Side-chain changes in a minibinder against a Streblomastix strix B30.2/SPRY domain-containing protein

The starting design is a 66-residue minibinder with three helices and a long loop between the first two. It lies across strands and neighbouring loops of its target, a B30.2/SPRY domain-containing protein from Streblomastix strix. Nothing here comes from a binding experiment: structures and outcomes alike are computed.

Target sequence, possibly one domain of the protein: MNYSTIVPLTGSVDVNGDTYTKTARSRTTILIDPIIKSGIYKFEILQLVQIHGVGIADESTVYGRGEGPEDGEEKKIVYQWQTGPMSNVRGGWVTGNKSFDSCSRIAVEVNMDSKPRTVTFFYDDVEQPNYCINIPAAIRFWVYIYYETSSFRITKLQKLSKPTAKHGYNSCAWEYGQKWYQKQAY

Starting binder: RGSNAPFTPADREQAERLARRILDASDPGRWQAPVASDDDSRLARRFIREYPDRMFELGREQRAAR

A model of the two together, with the target as the first chain:
């Protein structure tokens, strides 16, 4: 598993191998290298103690001290809050994805080869109904943590030969860059 | 990372009690600190750092027991 992390300065995150633990309360968004421009990739973590969200950001996005995923200049992002809602750069959110219970396996799968490009969320290996299409052409994964003791372990950053996302009858596609309101859940 | 942690038996027992309290206090959407003191926070973080698989197992056990 080849990855590296960009942890914002100030040392509020303890890193031990693949395990990340927050050491003080502050908004902290950790980007995962490398940038993904093609292929199908699955990023997987174990949530050990409540995290706040997971997502993707375009290649130009950076995070500094004390920044949550939307803080500062408008960020080119798509993410799911640990409470369930999925959001993108234009604000608003959609509900229907399952909240992340403690000690759950959380995964984010991008398909950069499909038309349109997609990002899909998984909870304990179950594909979530809301996913985003027309995502930026070059992205990084990220994890957002806030509370002291909040922690996760990275278990996978894997290129896939085929998508595991099905996007079946019960899935709903949401277009990146549009303002999302809970208008249609199907 | 080995199963032979440097914890004393008493520290290990306290760390697991703290882990269970943290897991009980964790809910989607809550923004609370999960432990009450600096010493407790330090012990809990050490446990998570050294035994992440056991932390995950405790959480899964706790969910199954509900």
């Amino acid at each position: 598993m080849n990855y590296s992390t960009i942890v914002p300065l100030t040392g509020s995150v303890d890193v031990n191998g693949d395990t990340y633990t927050k050491t003080a309360r502050s908004r902290t968004t950790i980007l995962i290298d490398p940038i993904i421009k093609s292929g199908i990739y699955k990023f997987e973590i174990l949530q050990l103690v409540q995290i706040h969200g997971v997502g993707i950001a375009d290649e130009s996005t950076v995070y500094g001290r004390g920044e949550g995923p939307e803080d500062g200049e408008e960020k080119k992002i798509v993410y799911q809050w640990q409470t369930g809602p999925m959001s993108n750069v234009r604000g608003g959110w959609v509900t229907g994805n399952k909240s992340f219970d403690s000690c759950s396996r959380i995964a984010v799968e991008v398909n950069m080869d499909s038309k349109p490009r997609t990002v899909t969320f998984f909870y304990d290996d179950v594909e979530q109904p809301n996913y985003c299409i027309n995502i930026p052409a070059a992205i990084r994964f990220w994890v957002y943590i806030y509370y002291e003791t909040s922690s996760f372990r990275i278990t996978k950053l894997q290129k896939l030969s085929k998508p595991t996302a099905k996007h079946g009858y019960n899935s709903c596609a949401w277009e990146y860059g549009q303002k999302w309101y809970q208008k249609q859940a199907y | 990372r080995g199963s032979n942690a440097p914890f004393t038996p008493a520290d290990r027992e306290q760390a697991e009690r703290l882990a269970r309290r943290i897991l009980d206090a964790s809910d989607p959407g809550r923004w609370q600190a999960p432990v009450a003191s600096d010493d407790d926070s330090r012990l809990a973080r050490r446990f998570i750092r050294e035994y992440p698989d056991r932390m995950f197992e405790l959480g899964r056990e706790q969910r199954a027991a509900r």

In helix 1, binder Ile22 rests on target Val49. The long loop sets Pro28 against target Thr83 and Ser99, and Trp31 against target Tyr147. From helix 2, Arg45 and Arg49 form salt bridges with target Glu148 and Asp14, respectively. Helix 3 lays Phe56 over target Leu46, Leu48, Cys103 and Ser104, pairs Asp53 with target Arg153, and reaches target Asp124 with Arg60 and Arg63. Each candidate is compared with the parent sequence, meaning the best design up to that point.

1. With Gly59Ala, the binder is expected to bind less tightly. Gly59, in helix 3, just grazes target Cys103, and the alanine version cannot be placed on the target with confidence. The helix may pass too close to the surface here to fit a methyl group. The parent sequence keeps its glycine.

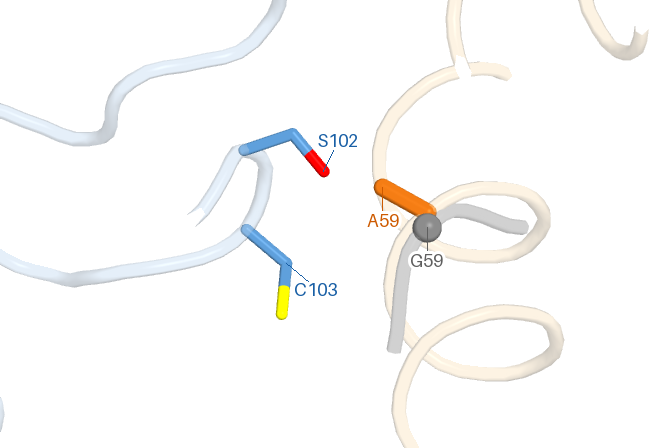
Gly59Ala beside target Ser102 and Cys103, with the old side chain in gray, the new one in orange and target residues in blue. Each close-up shows one of several predicted models, with close polar atoms joined by dashes; the discussion ignores those that don't recur across predictions.

2. Once Arg30His + Trp31Thr + Ile48His is in the sequence, affinity is predicted to be lower. In the parent sequence, loop residue Arg30 brushes target Gln50, Trp31 lies on target Tyr147, and Ile48 in helix 2 skims a patch around target Leu48 and Val49. No reliable complex emerges. Losing the indole ring or putting a polar ring near hydrophobic residues could each hurt, but the effects cannot be separated, and all three changes are dropped.

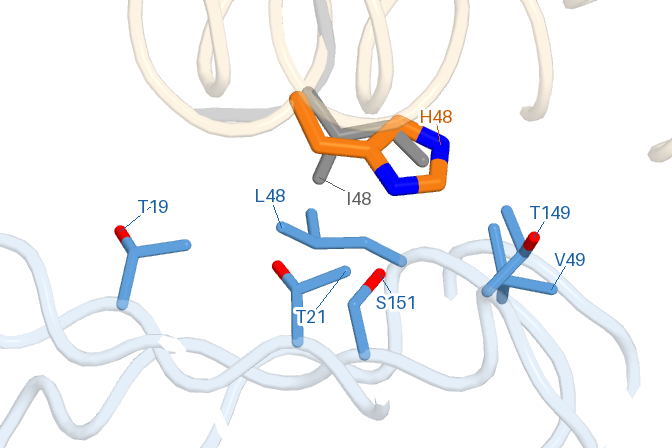
Ile48His, overlaid on the earlier design's pose, with target Thr19, Thr21, Leu48, Val49, Thr149 and Ser151.

3. As a result of Arg45Glu, predicted affinity toward the target is lost. Arg45 stretches from helix 2 along target Thr21, Thr23 and Thr149 and pairs with target Glu148. The candidate has no dependable placement, but a carboxylate facing Glu148 would plausibly turn attraction into repulsion. The change is not kept.

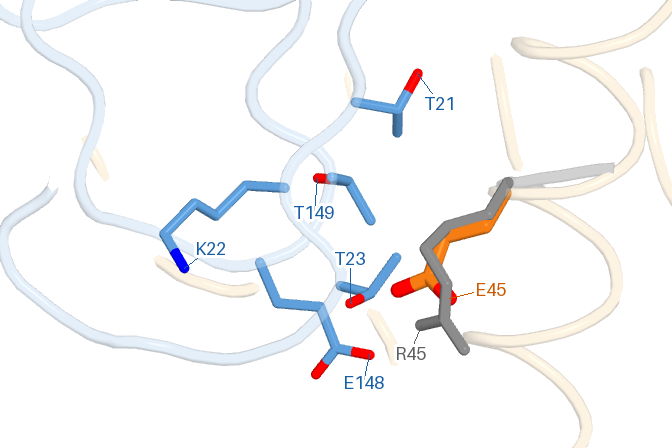
Arg45Glu with target Thr21, Lys22, Thr23, Glu148 and Thr149.

4. It would seem that Arg30His + Ile48Thr + Phe56Ile leaves modelled affinity lower. Binder Arg30 and Ile48 make only glancing contact, whereas Phe56 covers the patch around target Leu46 and Leu48. Removing that ring is a natural suspect, though it is not tested alone and the candidate's position on the target is uncertain. The parent sequence stands.

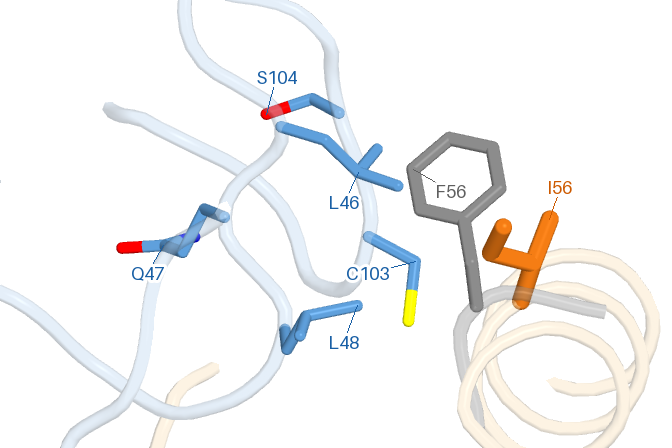
Phe56Ile with target Leu46, Gln47, Leu48, Cys103 and Ser104.

5. With Ala44Pro, weaker binding is expected. Binder Ala44 has no lasting contact with the target, and the proline version finds no convincing way to sit. Proline lacks the amide hydrogen needed within a helix, so it probably distorts helix 2 right beside Arg45. Alanine stays.

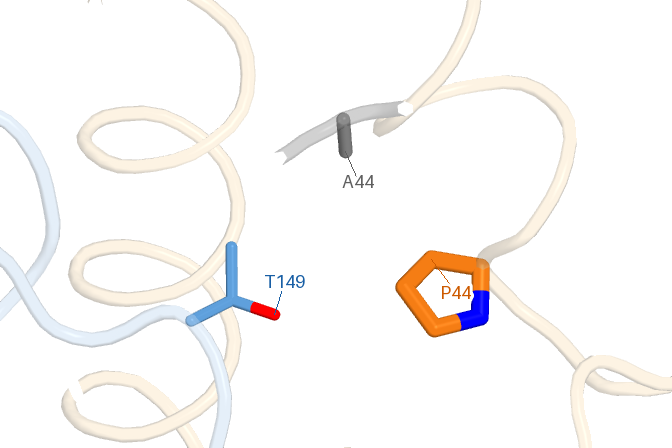
Ala44Pro, overlaid on the earlier design's pose, with target Thr149.

6. Once Pro34Glu is in the sequence, computed affinity is higher. Neither residue at this loop position holds a steady contact with the target. Nearby, binder Pro28 gains packing against target Gln50 and Tyr147, while binder Trp31 leaves Tyr147. Removing a rigid proline may let the loop settle differently, although the contacts do not clearly explain the gain. This candidate becomes the parent sequence.

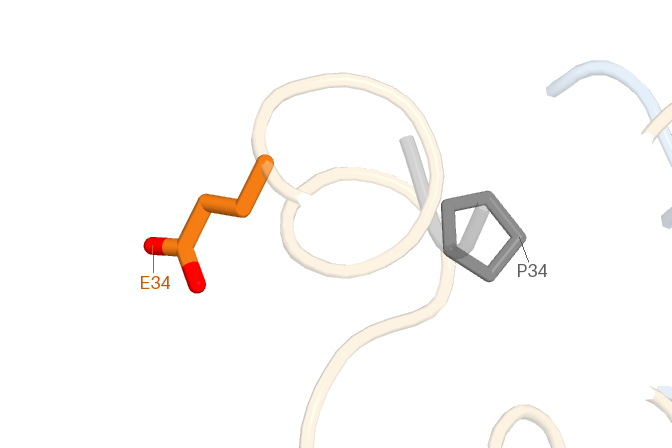
Pro34Glu, with the old binder overlaid on the new pose and no target residue near enough to draw.

7. As a result of Arg45Ile, the binder is predicted to gain affinity. Isoleucine gives up the salt bridge to target Glu148 and the contact with Thr149, but still sits against target Thr21, Thr23 and Glu148. Binder Ile22 now meets target Thr149, binder Ile48 meets target Thr21, and binder Gln32 hydrogen-bonds to Glu148. The threonine methyl groups seem to suit a compact hydrophobic neighbour, making a positive charge unnecessary here. Ile45 is carried forward.

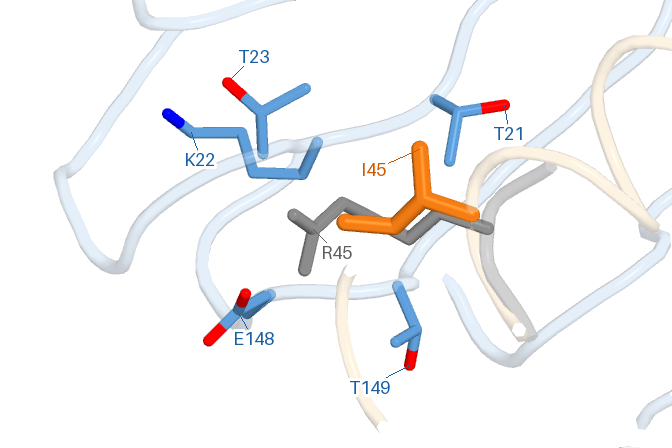
Arg45Ile with target Thr21, Lys22, Thr23, Glu148 and Thr149.

8. It would seem that Phe47Leu + Gly59Ala + Arg60Leu leaves predicted affinity far lower. Phe47, in helix 2, has no regular target contact. In helix 3, Gly59 lies close to target Cys103, and Arg60 both hydrogen-bonds to that residue's backbone and pairs with target Asp124. Leucine can make neither interaction, and Gly59Ala has already been unfavourable alone, but no trustworthy structure shows how the cost is shared. The set is discarded.

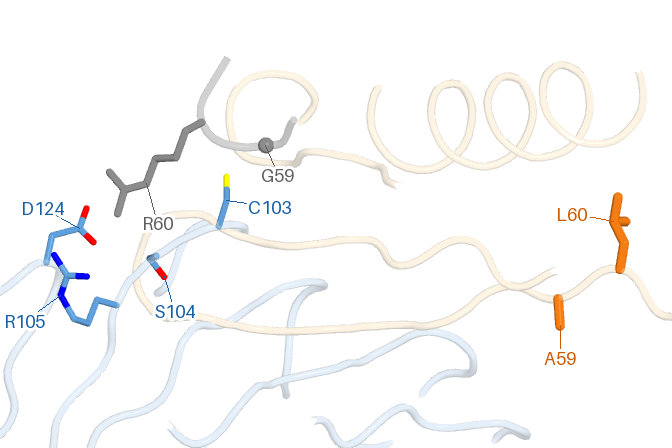
Arg60Leu + Gly59Ala, overlaid on the earlier design's pose, with target Cys103, Ser104, Arg105 and Asp124.

9. With Gln32Tyr, the binder is expected to bind far less tightly. Loop residue Gln32 leans on target Glu148 and hydrogen-bonds to it, while the tyrosine version has no well-defined binding mode. In this parent sequence, the loop may depend on that bond or be unable to accommodate a ring. The change is not adopted.

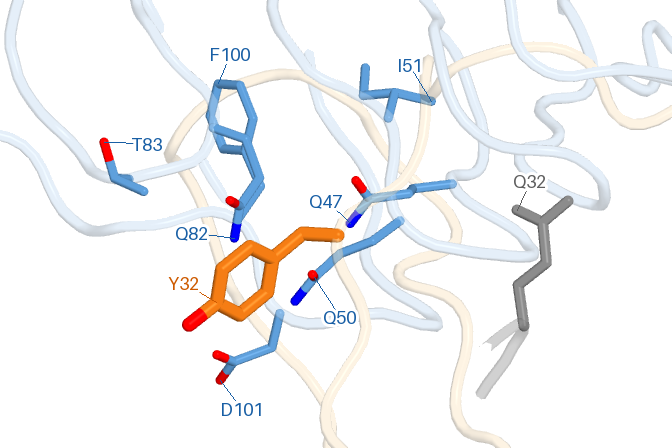
Gln32Tyr, overlaid on the earlier design's pose, with target residues including Gln50, Ile51, Gln82 and Thr83.

10. Once Gly59Ala alone is in the current parent sequence, predicted affinity is far lower. Glycine again makes only faint contact with target Cys103, and alanine again yields no credible complex. Alanine normally stabilises helices, so the repeated loss suggests a lack of room at the interface. Gly59 remains.

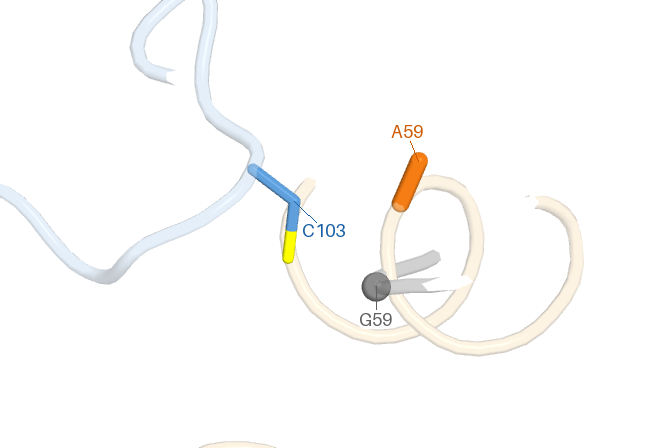
Gly59Ala, overlaid on the earlier design's pose, with target Cys103.

11. As a result of Ala19Ile + Asp27Arg + Ser41Lys, affinity is gained in the model. Ile19 in helix 1 has no steady target contact, and Arg27 in the loop only brushes target Gln50 and Asp101. In helix 2, Ser41 hardly reaches target Glu148, whereas Lys41 forms a salt bridge with it and also lies along target Thr149. Binder Leu23 gains target Val49, and binder Pro28 shifts from target Gln50 and Tyr147 to Ser99 and Asp101. The new charge pair is an appealing explanation, but no candidate isolates it. All three changes enter the parent sequence.

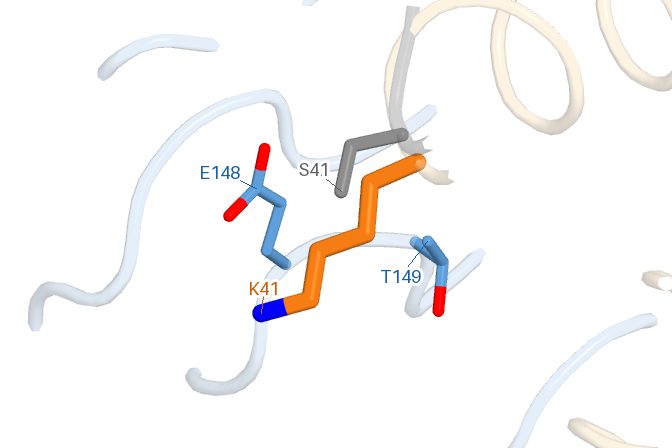
Ser41Lys with target Glu148 and Thr149.

12. It would seem that Asp53Gln leaves predicted affinity about where it was. The salt bridge from helix 3 to target Arg153 fades to a light touch, and binder Gln32 loses its contacts with target Tyr147, Glu148 and Thr149, while binder Pro28 regains target Gln50. The bridge may be worth little, as is common for charge pairs exposed to water. The parent sequence retains Asp53.

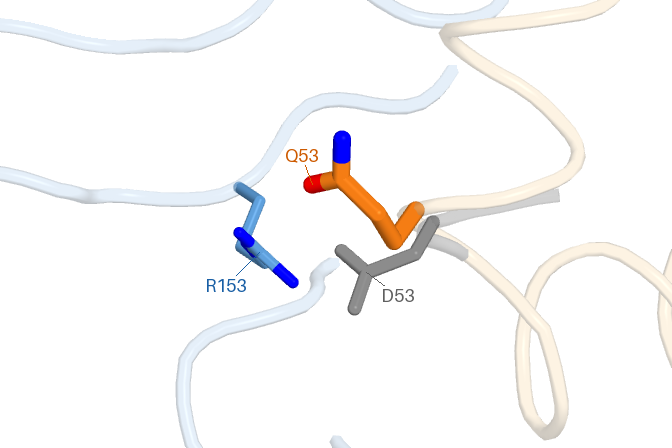
Asp53Gln with target Arg153.

13. With Gln32Tyr in the current parent sequence, the binder is expected to bind more tightly. Glutamine's hydrogen bonds to target Thr149 and the Glu148 backbone give way to a ring resting on Thr149. Binder Trp31 gains target Gln50 and binder Ala33 settles against target Tyr147 and Glu148, although binder Leu23, Ile48 and Arg63 lose some packing. The same change fares very badly in candidate 9, so the reversal depends on the changes from candidate 11. Perhaps Lys41 now holds Glu148 and frees position 32 for packing. Tyr32 is kept.

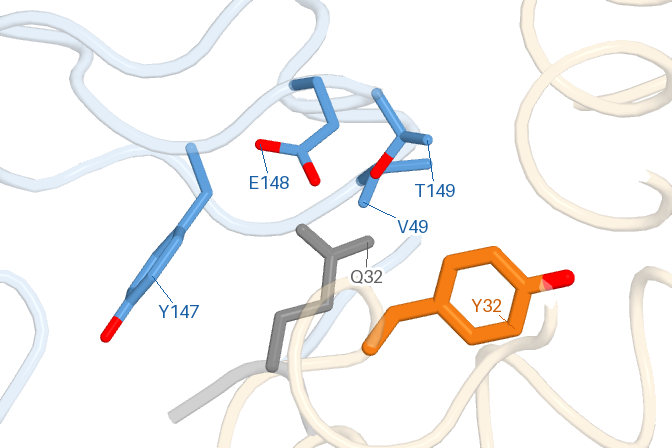
Gln32Tyr with target Val49, Tyr147, Glu148 and Thr149.

14. Once Arg60Leu is in the sequence, affinity is predicted to be lower. Helix 3 loses Arg60's hydrogen bond to the target Cys103 backbone and its salt bridge with target Asp124, and the leucine scarcely reaches Cys103. In this setting, polar contacts appear to be surrendered with no packing in return. The parent sequence is unchanged.

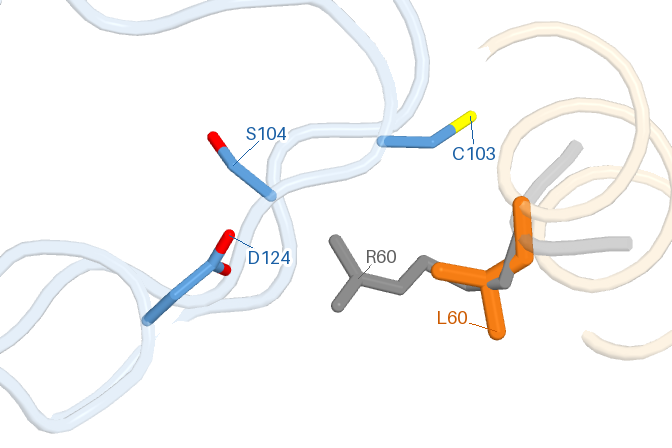
Arg60Leu with target Cys103, Ser104 and Asp124.

15. As a result of Leu23Ala, a great deal of predicted affinity is lost. Leu23 in helix 1 covers target Ser102 and Cys103, while alanine reaches only Cys103. Binder Trp31 also comes away from target Gln50, His52 and Tyr147, and new packing by binder Pro28 and Met55 evidently does not compensate. Leucine's bulk may help position the loop that follows it. Leu23 stays.

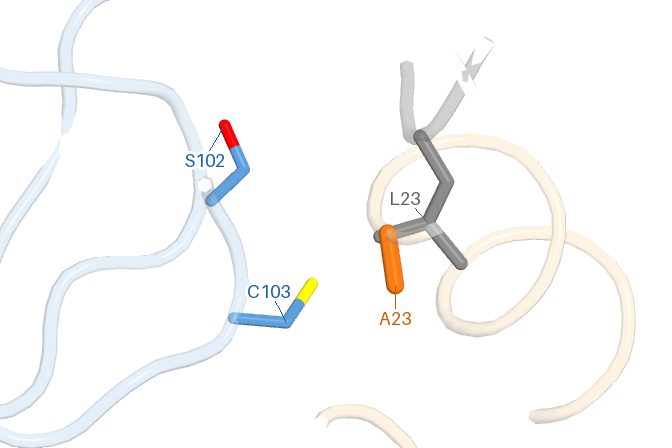
Leu23Ala with target Ser102 and Cys103.

16. It would seem that Arg27Leu + Pro28Val + Lys41Arg leaves computed affinity far lower. Binder position 27 loses its light contact with target Gln50 and Gln82, and Val28 sits on target Tyr147, away from proline's site at Thr83 and Ser99. Arg41 keeps the bridge to target Glu148 but not the packing on Thr149. Binder Trp31 and Ala33 lose contacts too, which suggests a displaced loop, though no single change can be blamed. None is retained.

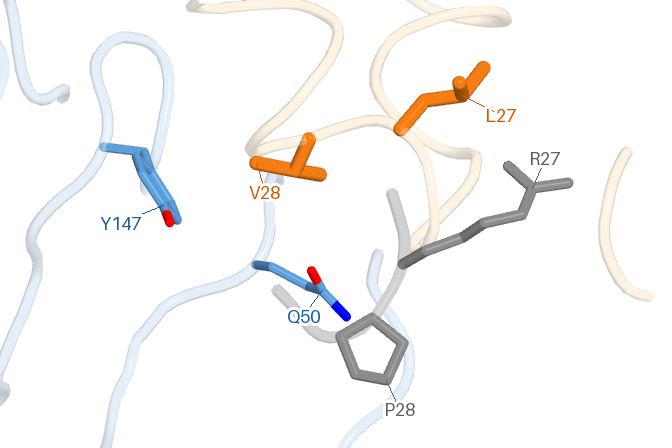
Pro28Val + Arg27Leu, with the old binder overlaid on the new pose, beside target Gln50 and Tyr147.

17. With Phe47Leu + Arg60Leu + Gln62Ile, the binder is expected to bind more tightly. Positions 47 in helix 2 and 62 in helix 3 have no steady target contact before or after. Arg60's polar contacts disappear again, but this time Leu60 nestles against target Leu46 and Ser104. Binder Tyr32 gains target Val49 and a backbone hydrogen bond to Gln50, and binder Pro52 meets target Asn16, while binder Ala33, Ile45 and Arg49 shed some packing. Since Arg60Leu alone is unfavourable, one or both companions may adjust how the helices sit. All three changes are kept.

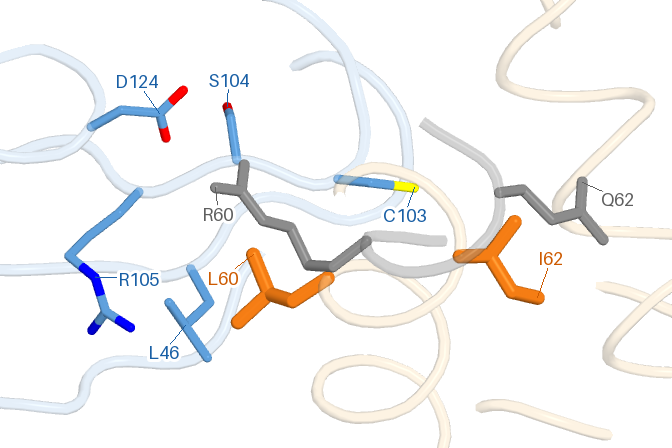
Arg60Leu + Gln62Ile with target Leu46, Cys103, Ser104, Arg105 and Asp124.

Candidate 17 is the best design overall, with a confidently modelled interface and far better predicted binding than the start. It carries Ala19Ile + Asp27Arg + Gln32Tyr + Pro34Glu + Ser41Lys + Arg45Ile + Phe47Leu + Arg60Leu + Gln62Ile.

Final binder: RGSNAPFTPADREQAERLIRRILDASRPGRWYAEVASDDDKRLAIRLIREYPDRMFELGLEIRAAR

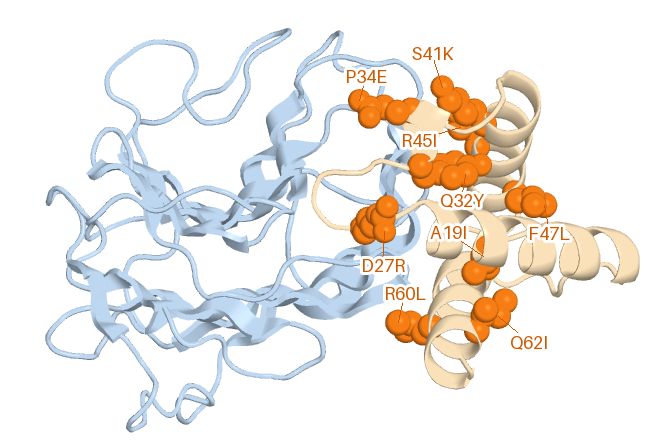
The whole final complex, with the target in pale blue, the binder in pale orange and side chains that differ from the start as orange spheres.

For this target, the predictions favour hydrophobic cover over target Leu46, Leu48 and Val49, supplied by binder Phe56 together with Ile19, Ile22, Ile48, Met55 and Leu60. They also favour a bulky Leu23 against target Ser102 and Cys103, and a compact, nonpolar Ile45 among the target's threonines. In the binder's loop, the preferred arrangement has Pro28 on target Thr83 and Ser99, Trp31 among target Gln50, His52 and Tyr147, and Tyr32 on target Val49 and Thr149.

Around that packing, the favoured design matches charges: binder Lys41, Arg49 and Arg63 face target Glu148, Asp14 and Asp124, respectively, while the pairing of binder Asp53 with target Arg153 looks dispensable. In the binder, the predictions argue against enlarging Gly59 even to alanine, shrinking Leu23, placing an acid at 45 or putting proline at 44. They favour Tyr32 and Leu60 only in the company of other changes, so both need to be judged afresh in any new parent sequence.